Scientist: The target is a VapC family toxin from a type II toxin-antitoxin system in Cytophagales. Where does the nanobody sit?

Colleague: On a mostly helical patch, where acidic side chains surround aromatic and other nonpolar ones. The structures are models, so every effect on binding is a prediction too.

Scientist: Here is the target: MAAGYLSDTNTLIDYLSEKYPTQALEWLDGIYETEAAISVINQIEALGFNFENPEEEQKCLQFVDASVIYPLDDEVVSRTIQLRKQVKIKLPDAIVAATALVHDLQLISRNTADFNKISGLVVINPYELPQS

And the starting nanobody, our first reference, numbered sequentially along its chain: QVQLQESGGGLEQAGDSLRLSCAASGLTRSTLPMGWFRQAPGKEREFVAYIYWRDGSTYYTNSVKGRFTISRDNAKNTVYLQMNSLKPEDTAVYYCARARLGGTLTSVSSVAYWGQGTQVTVSS

Predicted complex (target, then binder):
């Protein structure tokens, strides 16, 4: 199957602030050249912050504007309910995981501990990419 | 893979004009910011101009405002830099650049992809 990716809020923030090692930034550059995809939860979390620096806010706005945004629709809602019955997970994380599962996406997140409990979800942490 | 190829550099006299082109290949997003940096001998690479994909807004470093014009042909994935009223201070290698997502092209750290560069020399 063709691999698609969903980025969580921390991935968006770490990428824009260039916190990742160079190899990880380049890997994400390649992914985001094709498509950046986020959940509406990630849009809300990223843009709901009170930025002190307008330049940082503008970067975030541009990223979100260029992204495919997956809604919290009925299919995602149903999957989120199932996940929360199966594992102990916070609601925002459950919605993001359900979005990835419903749309057959690999989740990019540094929060692997909570997401690794979810059967069928592939989680990739850019901080832990193999060194070449 | 994204590749950027500059062309149009050369030797000009002060006051003349020159147009640079940057052809991009391997793009799947025709809409991310593209622009130009330059590097004079012994100096750091510096921002010159960029164009924002969404509304066509243009941005210029102060020393080129009113003299340089950036434009793009989205169908051809080509960016142009029209350089009028050239000065010896414009002598540099000019690099085409493509921003990473969410980046502006005002600093080298915002650049995901660089071209190989084209030399512009302006004699007095």
């Amino acid at each position: 199957m063709a691999a698609g990716y969903l980025s969580d809020t921390n991935t968006l923030i770490d990428y824009l602030s260039e916190k990742y090692p160079t190899q990880a930034l380049e890997w994400l550059d390649g992914i985001y050249e094709t498509e950046a995809a986020i959940s509406v939860i990630n849009q809300i979390e990223a843009l709901g912050f009170n930025f002190e620096n307008p330049e940082e806010e503008q970067k975030c706005l541009q990223f979100v504007d260029a992204s495919v945004i997956y809604p919290l629709d009925d299919e995602v809602v149903s999957r989120t309910i199932q996940l929360r019955k199966q594992v102990k997970i916070k609601l925002p994380d459950a919605i993001v995981a359900a979005t990835a599962l419903v749309h057959d996406l690999q989740l990019i997140s540094r929060n692997t501990a909570d997401f690794n409990k979810i059967s069928g979800l592939v989680v990739i942490n850019p901080y832990e990419l193999p060194q070449s | 893979q994204v590749q950027l190829q500059e062309s149009g550099g050369g030797l000009e006299q002060a006051g003349d004009s020159l147009r640079l082109s940057c052809a991009a290949s391997g793009l799947t997003r025709s809409t991310l910011p593209m622009g130009w940096f330059r590097q004079a001998p012994g100096k750091e690479r510096e921002f010159v101009a960029y164009i924002y994909w969404r509304d066509g807004s243009t941005y210029y470093t102060n020393s080129v405002k009113g003299r340089f014009t950036i434009s793009r042909d989205n169908a051809k994935n080509t960016v142009y830099l029209q350089m009028n009223s050239l000065k010896p201070e414009d002598t540099a290698v000019y690099y085409c650049a493509r921003a990473r997502l969410g980046g502006t092209l005002t600093s080298v750290s915002s650049v995901a992809y660089w071209g190989q560069g084209t030399q512009v020399t302006v004699s007095s």

Any predicted binding penalty from Leu27Tyr?

Colleague: Yes, a penalty. In CDR1, leucine and tyrosine alike only graze the target's Glu33, while the binder's Arg29 loses its backbone hydrogen bond to that glutamate. The ring may disturb the loop. The reference stays.

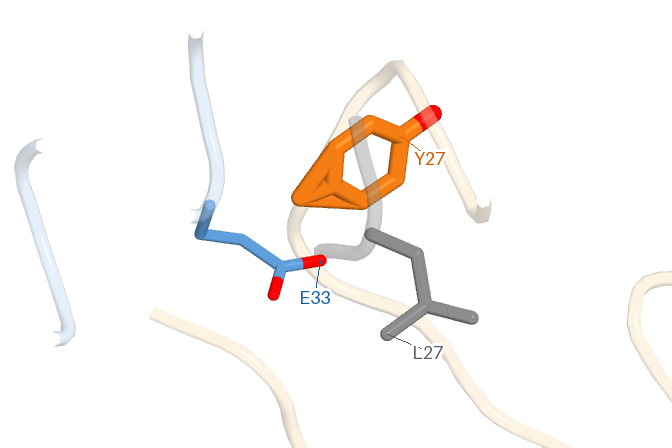
Leu27Tyr near the target's Glu33, with the old side chain gray, the new one orange and target residues blue. Only one of the repeated predictions is pictured each time, with dashes for its possible hydrogen bonds; the description keeps to bonds found in a majority of the models.

Scientist: Could Arg29Gly + Ser109Leu boost the modelled affinity?

Colleague: No, this mutant likely binds less well. Arg29 hydrogen-bonds to the backbone of the target's Tyr32 and Ala66 and lies against Glu33; glycine keeps none of that. In CDR3, position 109 just skims the target's Glu18 either way. I suspect the missing arginine, though the swaps aren't separated.

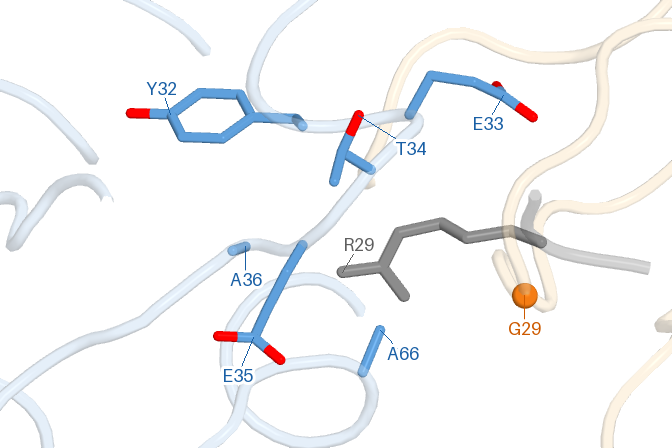
Arg29Gly beside the target's Tyr32, Glu33 and Ala66.

Scientist: Characterise the predicted outcome of Pro33Asp.

Colleague: Improved binding, so it becomes the reference. Neither residue at this CDR1 position holds a steady contact, and the binder's Arg29 even loses its backbone hydrogen bond to the target's Glu33. The contacts don't explain the gain; perhaps removing proline frees the loop.

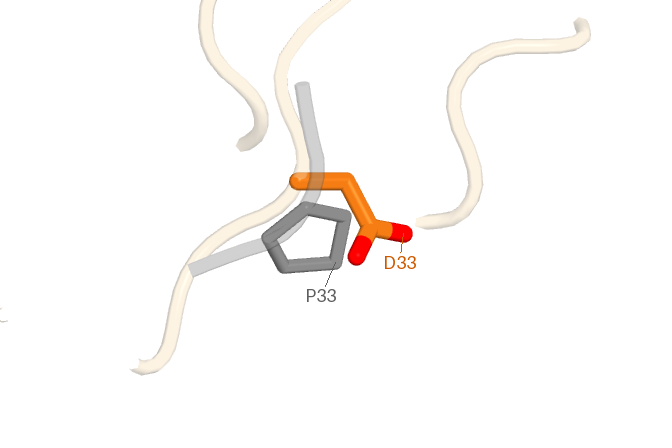
Pro33Asp, with no target residue close enough to draw.

Scientist: Does Arg100Phe hurt or help in the model?

Colleague: It hurts badly, and we drop it. In CDR3, Arg100 rests against the target's Tyr15 and Asp29 and forms a salt bridge with the latter. With phenylalanine, the binder can't be placed reliably. A ring offers bulk, but the site seems to need the charge.

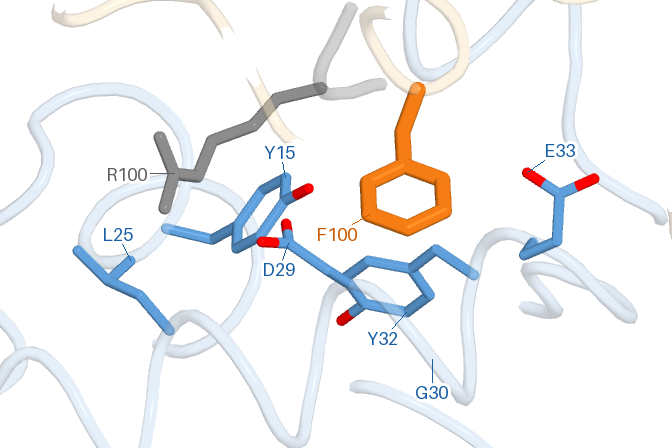
Arg100Phe laid onto the earlier pose, near the target's Tyr15 and Asp29.

Scientist: What happens to predicted binding if we go with Leu32Phe?

Colleague: It gets weaker, so the reference stands. Phenylalanine in CDR1 presses against the target's Glu33, which leucine hardly reaches, and CDR2 gains packing on Asp65 and Ala66. But the binder's Thr28 loses a hydrogen bond to the target's Thr34 backbone, and its Arg29 and Ala112 lose packing. Apparently that trade doesn't pay.

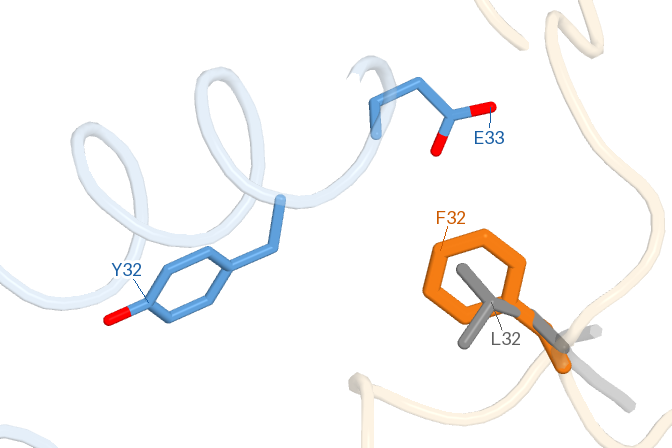
Leu32Phe next to the target's Tyr32 and Glu33.

Scientist: Is a penalty expected from Arg29Ala + Arg100His?

Colleague: Yes, a heavy one, with no dependable pose. Alanine can't make Arg29's side-chain hydrogen bonds to the target backbone, and histidine, short and mostly neutral, is a poor substitute for Arg100 at the target's Asp29. Either loss could matter, and we keep both arginines.

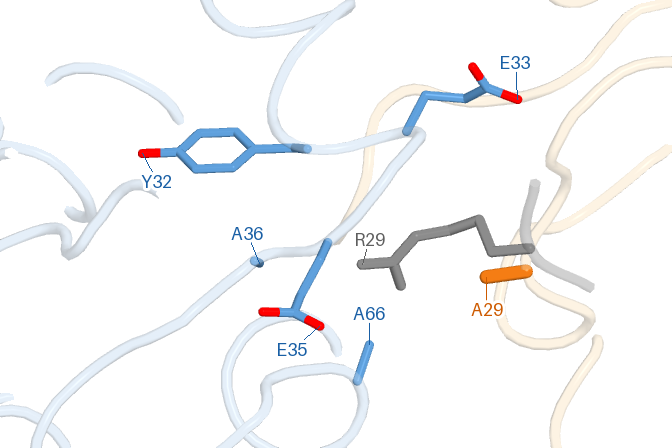
Arg29Ala near the target's Tyr32, Glu33 and Ala66.

Scientist: Could Leu32Phe + Tyr52Arg strengthen predicted binding?

Colleague: Yes, it likely does, and this mutant takes over as the reference. Phe32 again meets the target's Glu33. In CDR2, Tyr52 only brushes the target's Gln62, whereas arginine forms a salt bridge with Glu55, hydrogen-bonds to Gln58 and lies along Gln58 and Gln62. The binder's Asp33 and Trp53 now engage Gln62 too, although Thr28 and Arg29 give up some contacts.

Since Leu32Phe alone loses to the same reference, the arginine makes the difference here, probably through its reach and hydrogen-bond donors.

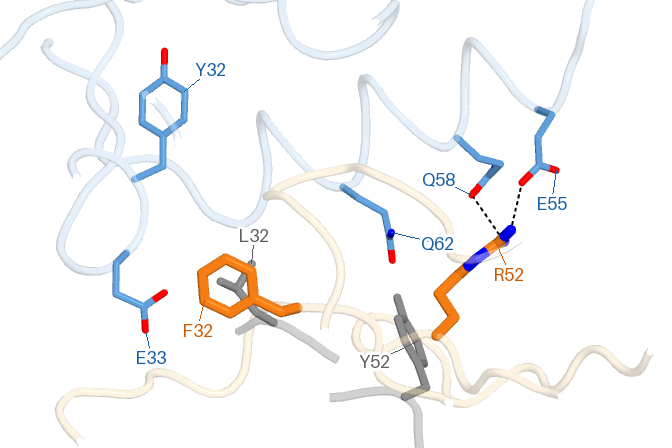
Tyr52Arg and Leu32Phe with the target's Glu33, Glu55, Gln58 and Gln62.

Scientist: How would you characterise the prediction for Leu27Val + Thr31Asn + Ala112Pro?

Colleague: Better binding, and all three enter the reference. Their own contacts hardly change: position 31 in CDR1 still sits against the target's Ala66, while 27 and 112 remain at the fringe of Glu33 and Asp29. Elsewhere, the binder's Arg100 gains a salt bridge with Glu18, while its Leu101 and Ser109 lose hydrogen bonds. The loops may settle differently, but no single swap can take credit.

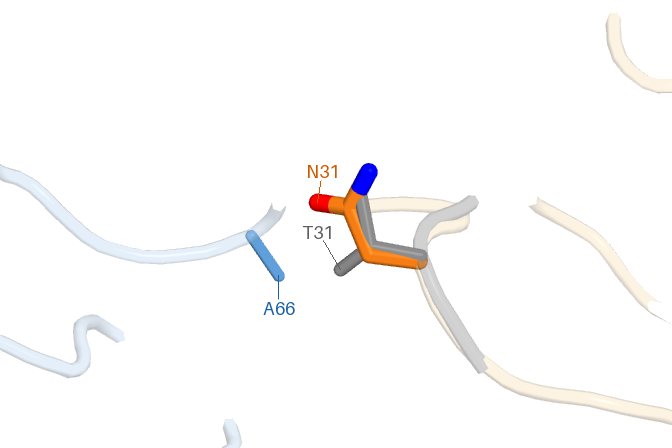
Thr31Asn against the target's Ala66.

Scientist: Say whether Phe32Asn + Arg52Tyr + Thr104His is predicted to hurt or help.

Colleague: It hurts greatly, so it's set aside. Asn32 trades packing on the target's Glu33 for a hydrogen bond. Tyr52 bonds to the backbone of Gln58 but lacks arginine's packing there. In CDR3, His104 keeps threonine's contact with the target's Lys59 and adds Glu55. Meanwhile the binder's Arg54 lets go of Gln62. The new contacts seem not to cover the losses.

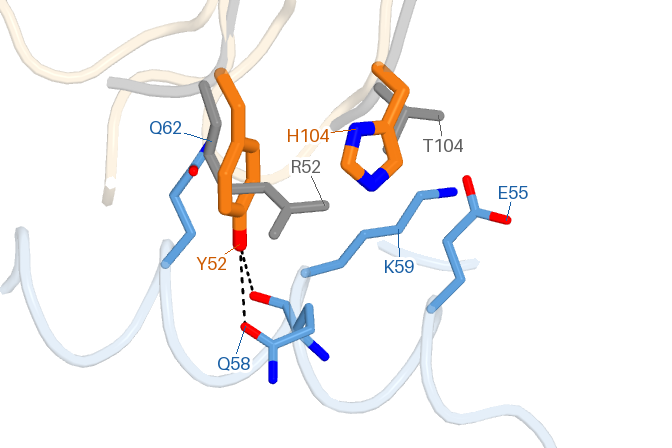
Arg52Tyr and Thr104His near the target's Glu55, Gln58, Lys59 and Gln62.

Scientist: What does the model make of Thr28Ser + Arg98Ser + Gly102Leu?

Colleague: Binding gets much weaker, with no convincing pose, and the reference stays. Serine might preserve Thr28's hydrogen bond to the backbone of the target's Glu33, but can't replace the salt bridge from Arg98 in CDR3 to that residue. Gly102 lies near the target's Leu16, Lys59, Gln62 and Phe63, where leucine may not fit. The causes can't be untangled.

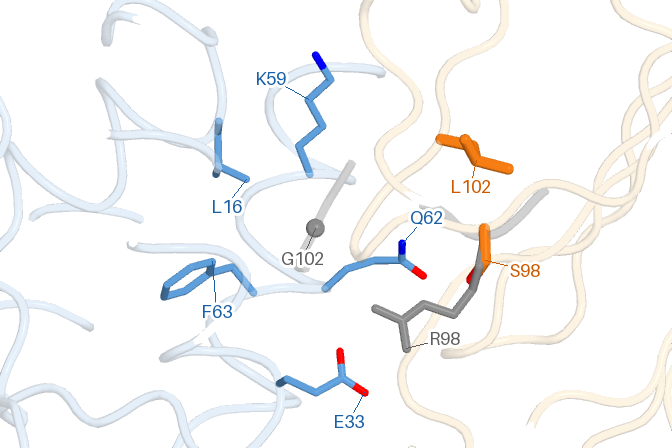
Gly102Leu and Arg98Ser laid onto the earlier pose, near the target's Leu16, Glu33, Lys59, Gln62 and Phe63.

Scientist: Any modelled cost to Phe32Leu + Asp33Pro + Arg52Tyr?

Colleague: Yes, a large one, so none is kept. Leu32 scarcely reaches the target's Glu33, Pro33 can't make aspartate's hydrogen bond to Gln62, and Tyr52 touches Gln62 but abandons Gln58. The binder's Asn31 and Trp53 also lose packing, though Arg29 regains contact with Glu33. These positions may jointly seat CDR1 and CDR2 on the helix.

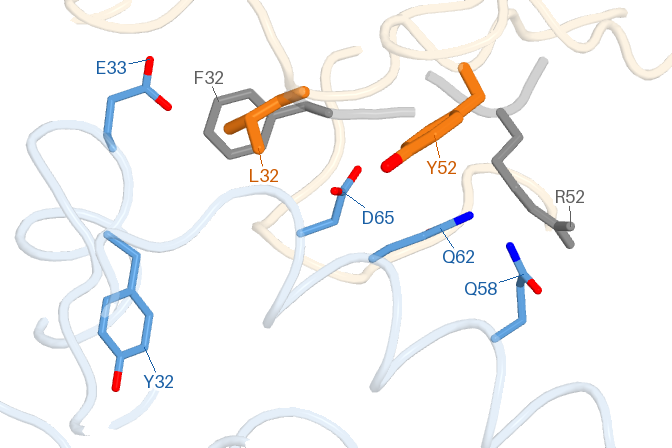
Arg52Tyr and Phe32Leu with the target's Glu33, Gln58 and Gln62.

Scientist: Might Arg29Phe + Arg52Lys raise the predicted affinity?

Colleague: No, it likely falls sharply, leaving the reference in place. Phe29 has no side-chain donors for the target's Tyr32 and Ala66 backbone and makes no lasting contact. Lys52 keeps the charge and hydrogen-bonds to Gln62, but loses Gln58. Arginine's broad, donor-rich tip may matter at both positions, though this mutant can't apportion the loss.

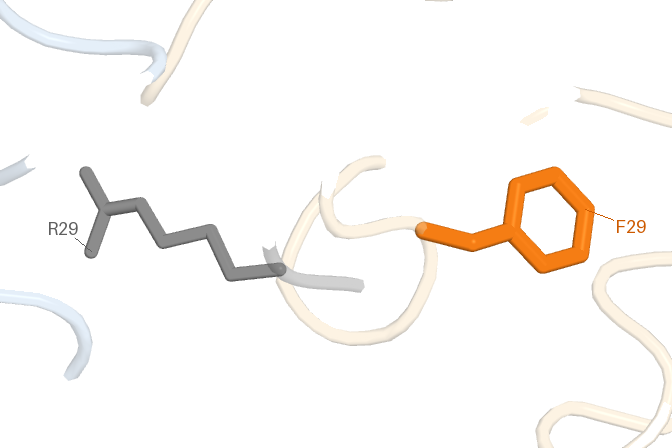
Arg29Phe with the old binder laid onto the new pose and no target residue close enough to draw.

Scientist: Describe the expected outcome of Trp53His + Tyr113Arg.

Colleague: Impaired binding, so we pass on it. In CDR2, Trp53 spans the target's Gln62, Asp65 and Ala66, while the smaller histidine only grazes Gln62. In CDR3, Tyr113 skirts the target's Asp29 and Glu33, and arginine finds no steady partner despite those acids. The lost tryptophan surface is a plausible cause.

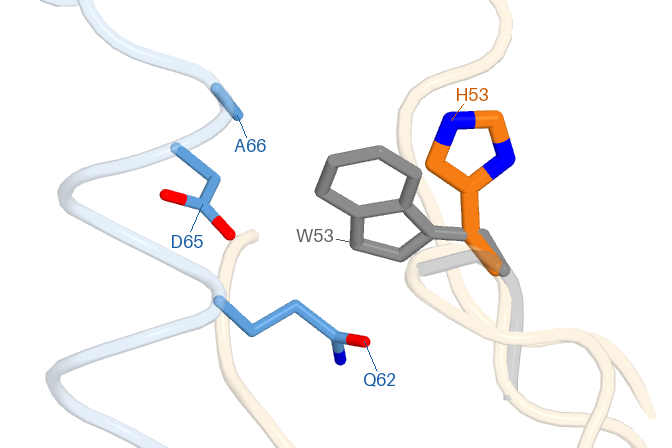
Trp53His beside the target's Gln62, Asp65 and Ala66.

Scientist: Would Arg100Tyr be expected to hurt or help?

Colleague: It hurts severely and is discarded. Arg100 now forms salt bridges with the target's Glu18 and Asp29 while leaning on Tyr15. Tyrosine, like phenylalanine, yields no trustworthy pose, suggesting that a hydroxyl can't stand in for the positive charge.

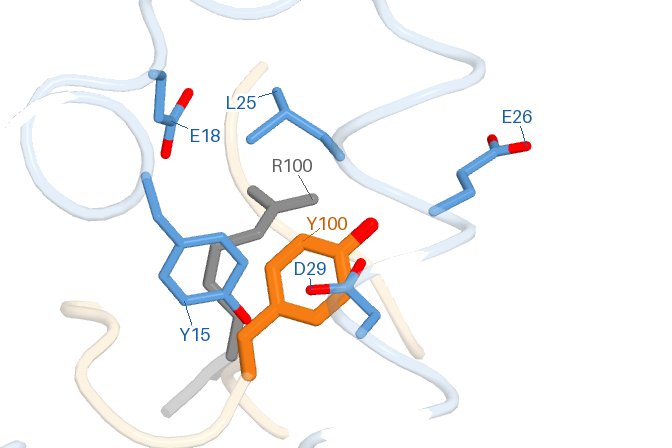
Arg100Tyr laid onto the earlier pose, near the target's Tyr15, Glu18 and Asp29.

Scientist: And what happens in the model with Asp33Glu?

Colleague: Binding weakens. The glutamate keeps the hydrogen bond to the target's Gln62 and adds packing there, but the binder's Arg54 loses its backbone hydrogen bond to Gln62, and Thr104 leaves the target's Lys59. The extra length may nudge the neighbours aside, so aspartate stays.

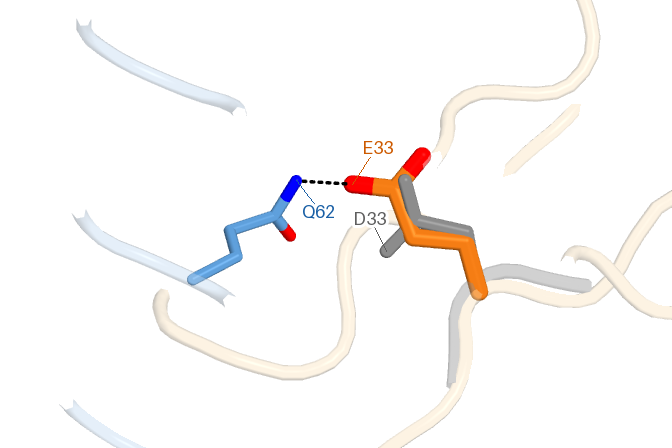
Asp33Glu at the target's Gln62.

Scientist: Which design comes out best overall?

Colleague: The one carrying Leu27Val + Thr31Asn + Leu32Phe + Pro33Asp + Tyr52Arg + Ala112Pro. It has a confidently modelled interface and is predicted to bind far better than the start.

Its sequence is: QVQLQESGGGLEQAGDSLRLSCAASGVTRSNFDMGWFRQAPGKEREFVAYIRWRDGSTYYTNSVKGRFTISRDNAKNTVYLQMNSLKPEDTAVYYCARARLGGTLTSVSSVPYWGQGTQVTVSS

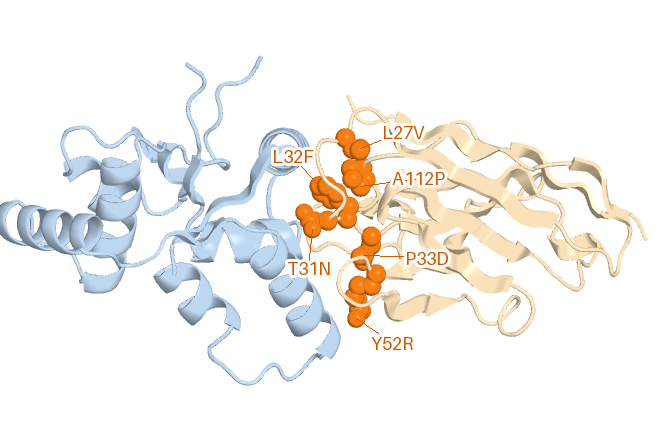
The final complex, with the target pale blue, the binder pale orange and side chains that differ from the start as orange spheres.

Scientist: So what does this target want from a binder?

Colleague: The predictions favor well-placed arginines. The clearest cases are Arg100, at the target's Glu18 and Asp29, and Arg52, along Gln58 and Gln62. Arg29 bonds to the target's backbone and Arg98 pairs with Glu33, though both are only changed alongside other swaps. Arg54 pairs with Asp65 and Leu101 covers Tyr32, Phe63 and Ala66, but neither is varied.

Around those, the models prefer a broad ring at binder position 53 and a short aspartate at 33, with Phe32 only in the company of Arg52. They argue against aromatics at 100, tyrosine at 27, a longer acid at 33, and assuming that any positive charge near this acidic surface will find a partner.